The site on ribosomal protein bL17 posed a mixed chemical problem. Its helices and loops placed aromatic and aliphatic side chains among lysines, a run of asparagines and a glutamate, so an antibody Fv had to cover nonpolar surface while satisfying the polar groups around it. All structures and binding changes described here were computational predictions, not experimental observations.

Target sequence: MRHKKKINHLGRKVGHRKNLIANMACSLITNKSNSINTTLSKAKELRKFIEPLFTISKNNNTHSHRILFSYLKSKFAIYHLFKNITPKIIERYGGYTRIIKIGSRLGDGAKTAIIELVV

Starting Fv: VH: EVQLVESGGGVVQPGRSLRLSCAASGFTLSNSYMHWVRQAPGKGLEWVAVIWGVGGFKYYADSVKGRFTISRDNSKSTLYLQMNNLRAEDTAVYYCARNSYYPSGGRYGPRYHIFYWGQGTLVTVSS VL: QSVLTQPPSVSAAPGQKVTISCSGSSSNVGSGRVSWYQQLPGTAPKLLIYDNNRRPSGIPDRFSGSKSGTSATLGITGLQTGDEADYYCGTREKGKMNRVFGGGTKLTVL

The predicted pose of the binder on its target:
Amino acid sequence: MRHKKKINHLGRKVGHRKNLIANMACSLITNKSNSINTTLSKAKELRKFIEPLFTISKNNNTHSHRILFSYLKSKFAIYHLFKNITPKIIERYGGYTRIIKIGSRLGDGAKTAIIELVV
Amino acid sequence: EVQLVESGGGVVQPGRSLRLSCAASGFTLSNSYMHWVRQAPGKGLEWVAVIWGVGGFKYYADSVKGRFTISRDNSKSTLYLQMNNLRAEDTAVYYCARNSYYPSGGRYGPRYHIFYWGQGTLVTVSS
Amino acid sequence: QSVLTQPPSVSAAPGQKVTISCSGSSSNVGSGRVSWYQQLPGTAPKLLIYDNNRRPSGIPDRFSGSKSGTSATLGITGLQTGDEADYYCGTREKGKMNRVFGGGTKLTVL
């Protein structure tokens, strides 16, 4: 019983981190600039998460919708992806995003970056 | 084998409507990027419209936007072009066309080039 | 008026080589991938070259394609009388789902 609670607590912490990256991916897809300002670490993590999803989006079929939903958890983001993002990237084969390093924050010294769609 | 067969062309007066059909076989229509491309007599190729994906997303050339509608019936494996308010400059052979897809091997998705063409159907808009 | 510029005609004798140019801009040929189509008289277009320099199955290697900057080139060697046709280049505009074509080049084999 106690091991299950500890495992569930750790599972929730991992789930919250995956939900954070998924929410960032949905934001990248849906915001007007297709760009996010975040830490360099999170930008790199987001790139690894979203680049395969952009590839999958080129095949707009039922299978692709199921896969995309399993990662993004947002039907609105998926609609926006197929309608507005896929046309911009259809001829690319990887390299759909770029990361621009900005520098360190004054407060905690964390390295910051912009991750954005390459059109 | 991929086959595309257009029909429904003919002679119509300006301002009238016409619907073109394209019978498709050898592939799944709903997963495909399908185009209409036209060619005026003695002239070059002009892209008209595309429909793609399960959601049936559509994009049109400016010259036909608001007058033409691309659509499909996946159960009949048929692509359509509804042409309203026809003009003399719409006179052309109309081709049904399809992209291909990359196989595996580091690339994934449609080849964003037209690989397959139908034989065409002639639309003449004249008084 | 075509978006992409091609010479209106080219000619050469059987067995010779010709090239056909296709000139565009940074927003089409420069950013996209170029395809080439052969249209024999009275027929539908047929794909010759895709992805700038790839041949689909069944197209002989005497047809070749290349791209540099905002210009693309179709090369045809060992010309045959059956190569007389109109040739079109095509690509898409950056960020769009359209196709844009050249005005076509009539090849005459003399």

Residues were numbered sequentially along each chain. The prefixes H: and L: mark the binder's heavy and light chains, and unprefixed residues belong to the target. Each candidate was built on the running best, initially the starting Fv.

## Candidate 1

The swaps were H:Y33E, H:W52F and L:K94M. H:Tyr33 had hydrogen-bonded to the Lys58 backbone, H:Trp52 had grazed Asn60, Phe82 and Pro87, and L:Lys94 had brushed Val119. This was probably a much worse binder. No reliable pose emerged. Glutamate may have been unable to replace the tyrosine's hydrogen bond, since it cannot normally donate one, but the swaps were not separated.

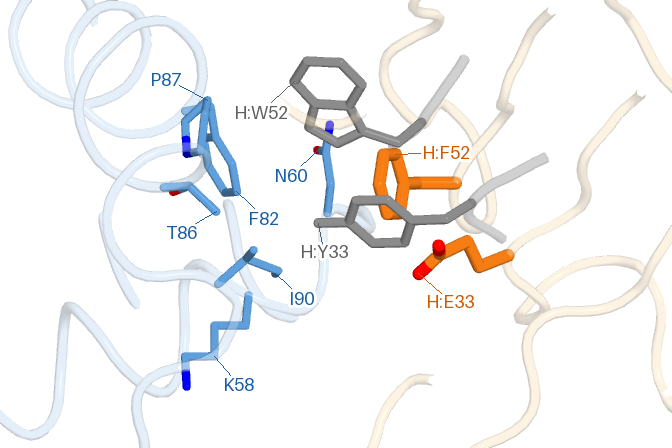
H:W52F and H:Y33E near Lys58, Asn60, Phe82 and Pro87, with old side chains gray, new ones orange and target residues blue. Here and below, any dashes link polar atoms that lie close in one sampled model; the discussion ignores those that don't recur across predictions.

## Candidate 2

H:Y102T, H:Y108T and L:R33E were combined. H:Tyr102 had skimmed Tyr93, while H:Tyr108 had packed against Thr55, Ile56 and Asn59, hydrogen-bonding to the last. L:Arg33 had contacted Tyr93 and bonded to Glu91 through its own backbone. The variant was predicted to bind far more weakly and could not be placed with confidence. Repulsion between L:Glu33 and Glu91 was one plausible contributor.

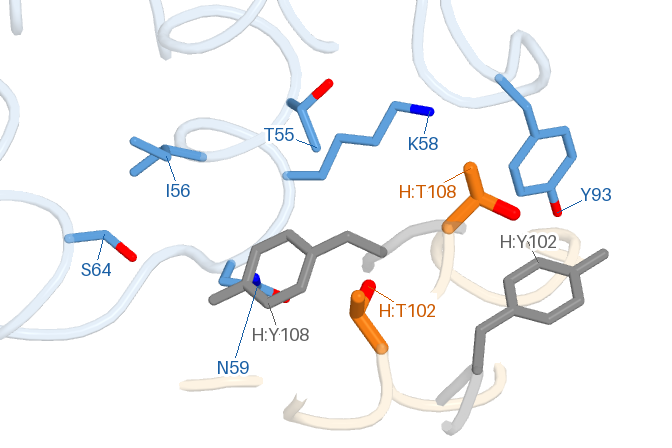
H:Y108T and H:Y102T with Thr55, Ile56, Asn59 and Tyr93.

## Candidate 3

H:Y108R and H:G109T altered adjacent CDR-H3 positions. The tyrosine had lain against Thr55, Ile56 and Asn59, and the glycine had lightly touched Lys58 and Asn59. The prediction was enhanced binding, and this became the running best. H:Arg108 only brushed Asn59, whereas H:Thr109 packed against Tyr93. The tyrosine's packing was thus dispensable here, and the loop may have found a better seating.

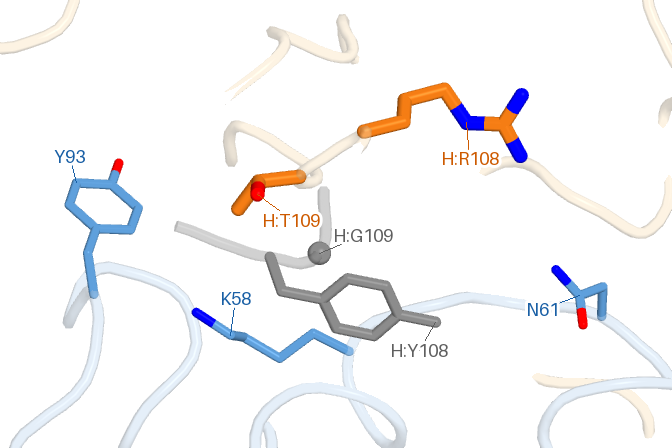
H:Y108R and H:G109T near Lys58, Asn61 and Tyr93, with the old binder laid onto the new pose.

## Candidate 4

The swaps were H:N31D and H:F57I. H:Asn31 had rested on Asn61, and H:Phe57 in CDR-H2 had spanned the helical residues Tyr79, Phe82 and Lys83. The result was probably a worse binder. H:Asp31 kept its contact, but H:Ile57 reached only Phe82, although H:Trp52 gained packing on Asn60, Phe82 and Thr86. Isoleucine likely covered this broad patch less well than a flat ring.

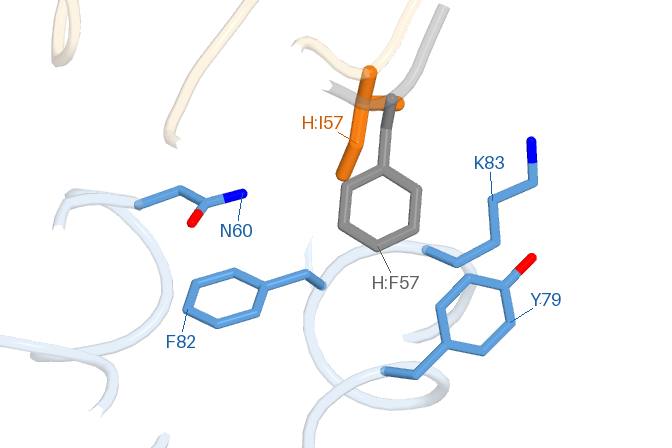
H:F57I beside Tyr79, Phe82 and Lys83.

## Candidate 5

H:G53L and H:V54L placed two leucines in CDR-H2. Both original residues had made backbone hydrogen bonds to Asn60, and the valine had also packed on Asn61. The interface was predicted to bind about as before, and the running best was retained. H:Leu53 kept its bond and added packing on Phe82, while H:Leu54 merely grazed Asn60 and Thr62. Gain and loss may have cancelled.

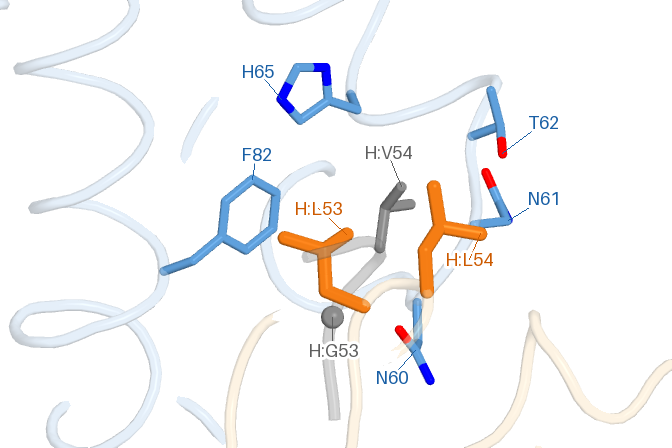
H:V54L and H:G53L with Asn60, Asn61, Thr62 and Phe82.

## Candidate 6

H:Y101V was paired with L:D51S. H:Tyr101 had made slight contact with Asn59 and Asn60, and L:Asp51 in CDR-L2 had hydrogen-bonded to Tyr93. The prediction was reduced binding. H:Val101 brushed only Asn59, L:Ser51 had no stable contact, and L:Lys94 lost its packing on Val119. These small losses may have added up.

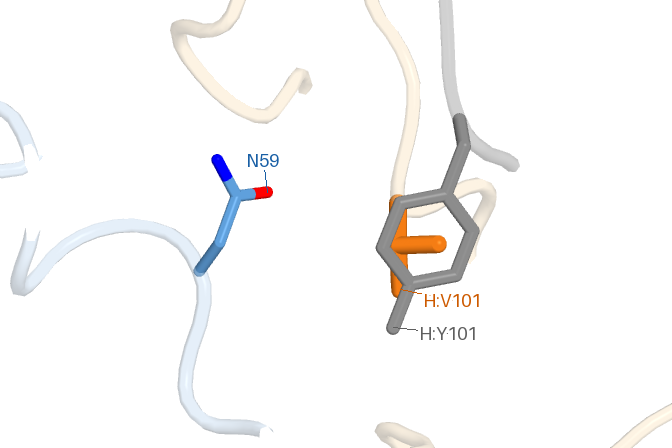
H:Y101V near Asn59, with the old binder laid onto the new pose.

## Candidate 7

H:N31D returned, now with H:I114S. H:Asn31 had packed on Asn61, whereas H:Ile114 had no persistent target contact. This was probably a weaker binder. Contacts at both positions were unchanged, but H:Arg111 lost a hydrogen bond to Tyr93 and L:Met97 gained packing on Ile90. The contacts offered no clear explanation, though the isoleucine may have supported CDR-H3 from within.

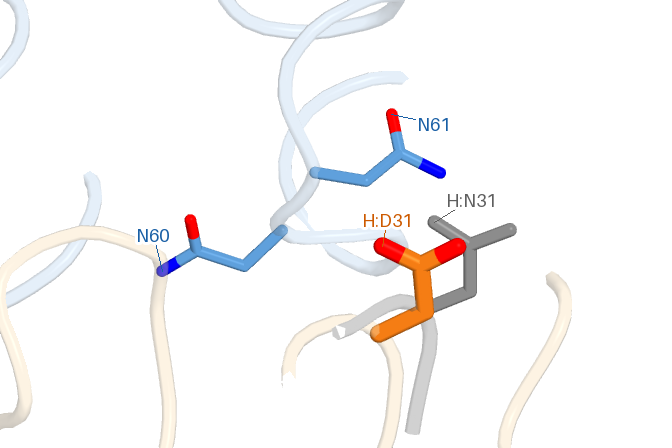
H:N31D beside Asn60 and Asn61.

## Candidate 8

The swaps were H:V54N, L:K94I and L:R99Y. H:Val54 had bonded to Asn60 through its backbone and packed on Asn61. In CDR-L3, L:Lys94 had rested on Val119 and L:Arg99 had skimmed Glu91. The variant was expected to bind much more poorly, and its pose was uncertain. Removing two positive charges, one near Glu91, may have mattered, as may losing the valine's packing.

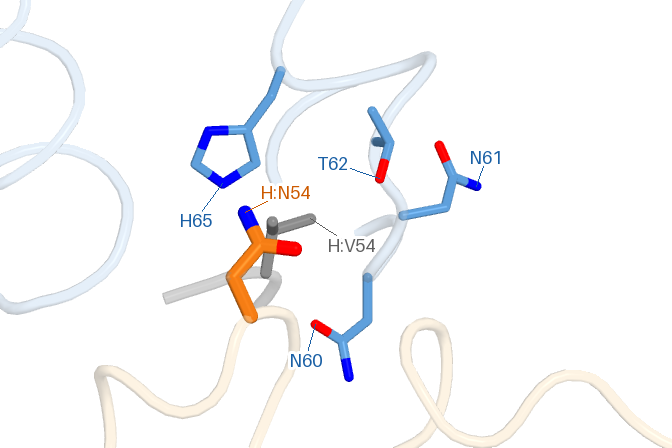
H:V54N near Asn60, Asn61, Thr62 and His65, with the variant laid onto the earlier design's pose.

## Candidate 9

H:P110L was combined with L:D51N. The proline had packed against Lys58 and Asn59, and the aspartate had hydrogen-bonded to Tyr93. The prediction was essentially unchanged binding, so the running best stood. H:Leu110 held only Lys58, L:Asn51 just grazed Tyr93, and H:Arg111 lost its bond and packing with Tyr93. L:Met97 gained packing on Ile90, which may have compensated. Neither bond to Tyr93 appeared indispensable.

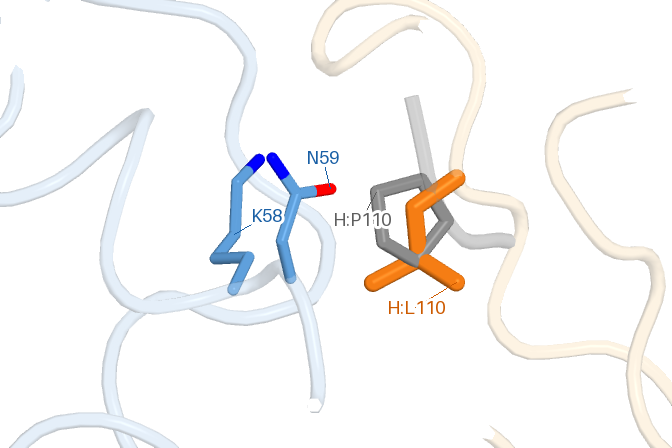
H:P110L beside Lys58 and Asn59.

## Candidate 10

This candidate carried H:N31D, H:P110Q and L:R92D. H:Asn31 had contacted Asn61, and H:Pro110 had lain on Lys58 and Asn59. L:Arg92 had hydrogen-bonded to the Pro87 backbone, packed on Ile90 and Glu91, and formed a salt bridge with Glu91. It was probably a far worse binder, and no dependable pose was found. Putting an acid in place of Glu91's cationic partner was a likely cause, though not an isolated one.

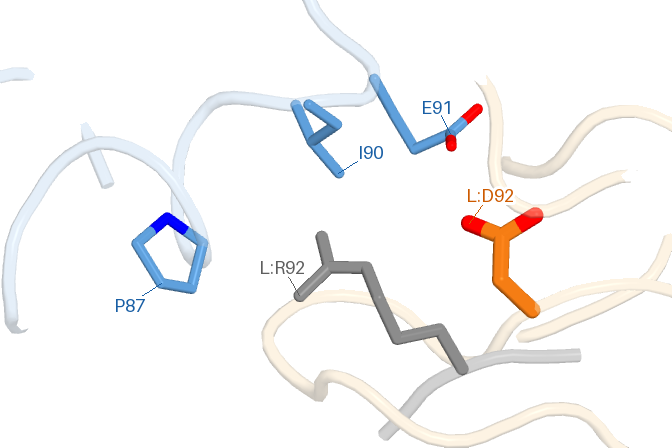
L:R92D with Pro87, Ile90 and Glu91.

## Candidate 11

H:Y33G, H:V54P and L:R92N replaced the residues that had hydrogen-bonded to Lys58, Asn60 and Pro87, respectively, the arginine also pairing with Glu91. The interface was predicted to be much weaker, and its geometry remained unsettled. Glycine has no side chain, proline no backbone NH, and asparagine neither arginine's reach nor its charge, so several polar anchors may have gone at once.

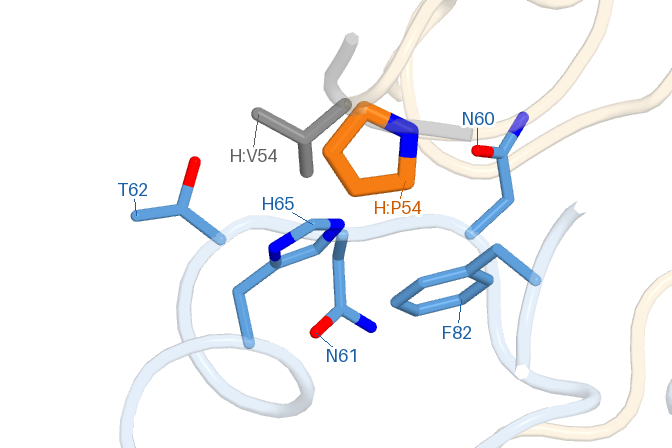
H:V54P near Asn60, Asn61 and His65, with the variant laid onto the earlier design's pose.

## Candidate 12

The swaps were H:G55E and L:R33K. H:Gly55 had made no lasting contact, while L:Arg33 in CDR-L1 had hydrogen-bonded to Glu91 and packed on it and Tyr93. The prediction was stronger binding, making this the running best. H:Glu55 hydrogen-bonded to Asn60 and His65. L:Lys33 kept the positive charge, its own backbone bond and packing with Glu91, but lost a second bond and the Tyr93 contact. The carboxylate's new partners seemed the likelier source of the gain.

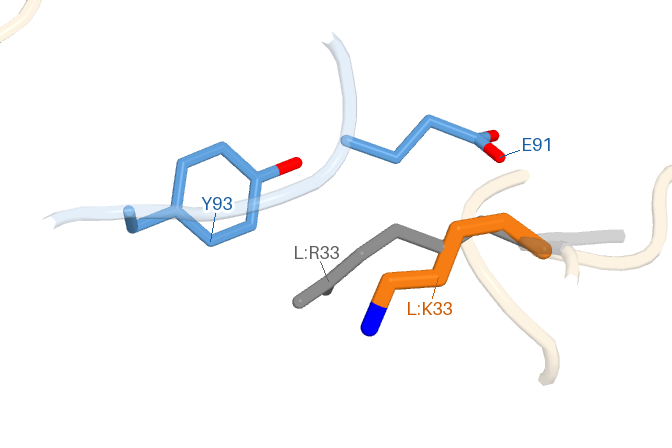
L:R33K beside Glu91 and Tyr93.

## Candidate 13

H:G53D, L:D51Q and L:R92L were introduced together. H:Gly53 had grazed Asn60, L:Asp51 had bonded to Tyr93, and L:Arg92 had engaged the Pro87 backbone and Glu91. This was probably a poorer binder. H:Asp53 packed on Asn60 and L:Gln51 on Tyr93, while L:Leu92 only brushed Ile90 and Glu91. H:Val54 and H:Glu55 lost their hydrogen bonds, perhaps because the nearby acid disturbed the loop. A new L:Arg99 salt bridge to Glu91 and H:Tyr33 packing on Ile90 apparently did not compensate.

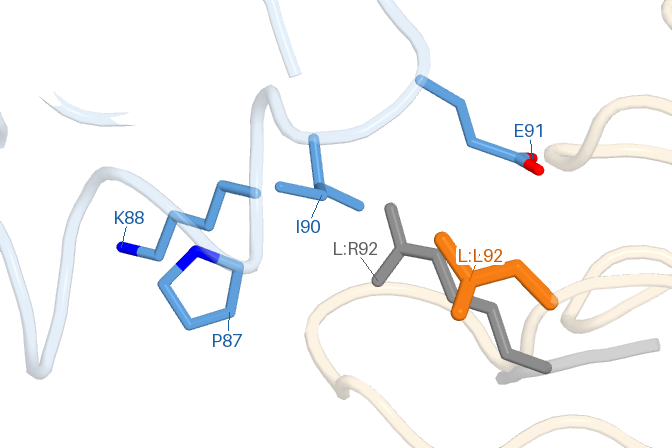
L:R92L with Pro87, Ile90 and Glu91.

## Candidate 14

The swaps were H:W52Y, H:S104R and L:G95L. H:Trp52 had skimmed Phe82, H:Ser104 had no stable contact, and L:Gly95 had lightly touched Pro87 and Lys88. The variant was predicted to bind better and became the running best. Heavy-chain contacts at the swapped positions were unchanged, but L:Leu95 packed on Lys88 and Val119, while L:Lys94 lost its Val119 contact. Leucine plausibly helped by covering the lysine's aliphatic stem and the valine, though it was not tested alone.

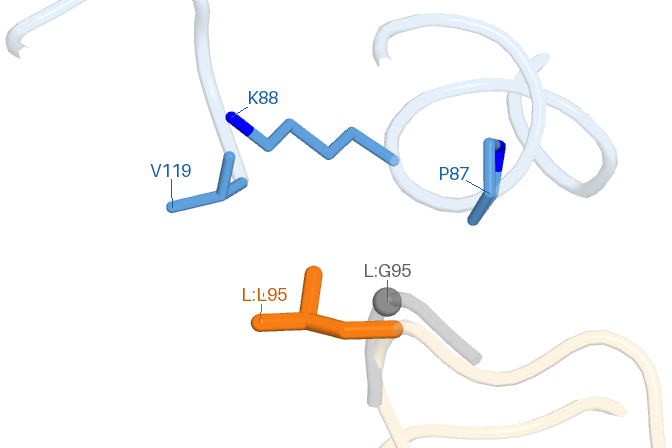
L:G95L with Pro87, Lys88 and Val119.

## Candidate 15

H:Y33F was paired with H:G53V. In the running best, H:Tyr33 only grazed Lys58, Thr86 and Ile90, and H:Gly53 brushed Asn60. The prediction was sharply reduced binding, with no trustworthy pose. Such light contacts did not account for this. The tyrosine hydroxyl may still have mattered, or β-branched valine may have strained a loop that had tolerated leucine.

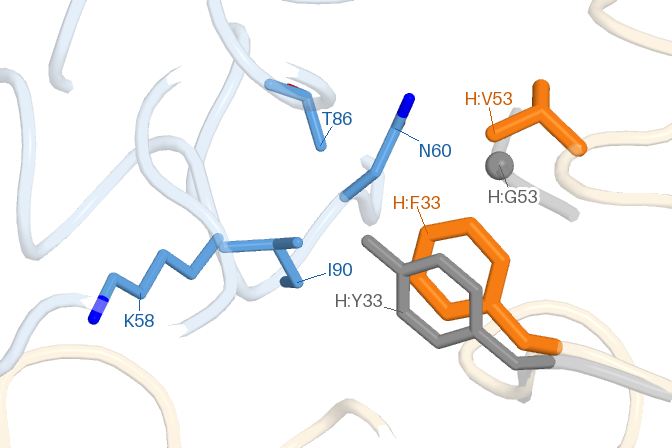
H:Y33F and H:G53V near Lys58, Asn60, Thr86 and Ile90, with the variant laid onto the earlier design's pose.

## Candidate 16

The swaps were H:Y33L, H:F57Y and L:D51N. H:Tyr33 had lightly touched Lys58, Thr86 and Ile90, H:Phe57 had covered Tyr79, Phe82 and Lys83, and L:Asp51 had bonded to and packed on Tyr93. This was probably a far weaker binder, and it lacked a credible pose. L:D51N had been tolerated in candidate 9, so loss of H:Tyr33 or the added hydroxyl at H:57 seemed more likely responsible.

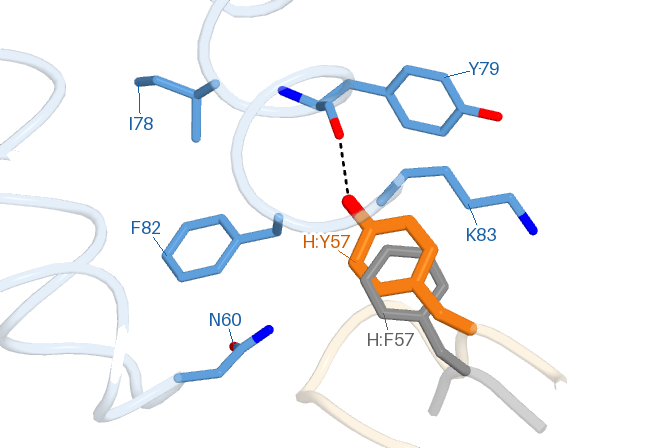
H:F57Y beside Tyr79, Phe82 and Lys83.

## Resulting design and site preferences

Candidate 14 was the overall best, carrying H:W52Y, H:G55E, H:S104R, H:Y108R, H:G109T, L:R33K and L:G95L. It had a confidently modelled interface and was predicted to bind far better than the starting Fv.

Final Fv: VH: EVQLVESGGGVVQPGRSLRLSCAASGFTLSNSYMHWVRQAPGKGLEWVAVIYGVEGFKYYADSVKGRFTISRDNSKSTLYLQMNNLRAEDTAVYYCARNSYYPRGGRRTPRYHIFYWGQGTLVTVSS VL: QSVLTQPPSVSAAPGQKVTISCSGSSSNVGSGKVSWYQQLPGTAPKLLIYDNNRRPSGIPDRFSGSKSGTSATLGITGLQTGDEADYYCGTREKLKMNRVFGGGTKLTVL

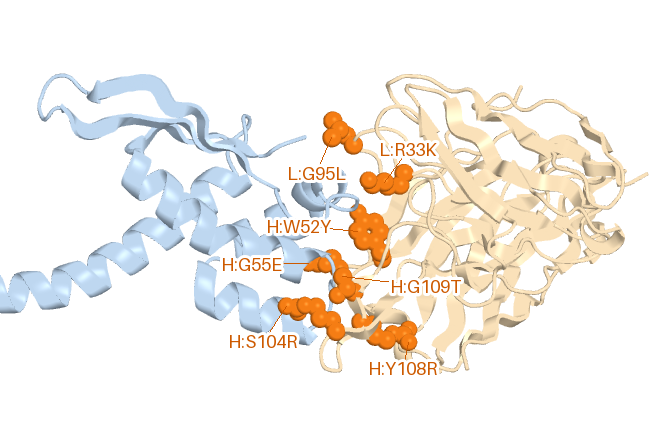
The final complex, with the target pale blue, the binder pale orange and side chains differing from the start as orange spheres.

Because swaps were always combined, individual preferences remained inferences. In CDR-H2, the predictions favored phenylalanine at H:57 across Tyr79, Phe82 and Lys83, a carboxylate at H:55 reaching Asn60 and His65, and valine at H:54 with its backbone bonded to Asn60. CDR-H3 engaged Asn59 through the H:Arg108 backbone, Lys58 and Asn59 through H:Pro110, Ile90 through H:Tyr112, and Tyr93 through H:Arg111. On the light chain, the predictions favored positive residues near Glu91, namely arginine at L:92 and lysine or arginine at L:33. They also favored nonpolar side chains at L:95, over Lys88 and Val119, and at L:97, over Thr86 and Pro87. L:Asp51 supplied a second, apparently less critical, bond to Tyr93.

The predictions argued against acids facing Glu91 and against replacing H:Tyr33, L:Arg92 or H:Phe57, since every candidate that did so fared worse, as did all those with H:N31D. They favored keeping these residues while adding well-matched side chains where glycines had made little contact, as at H:55, H:109 and L:95.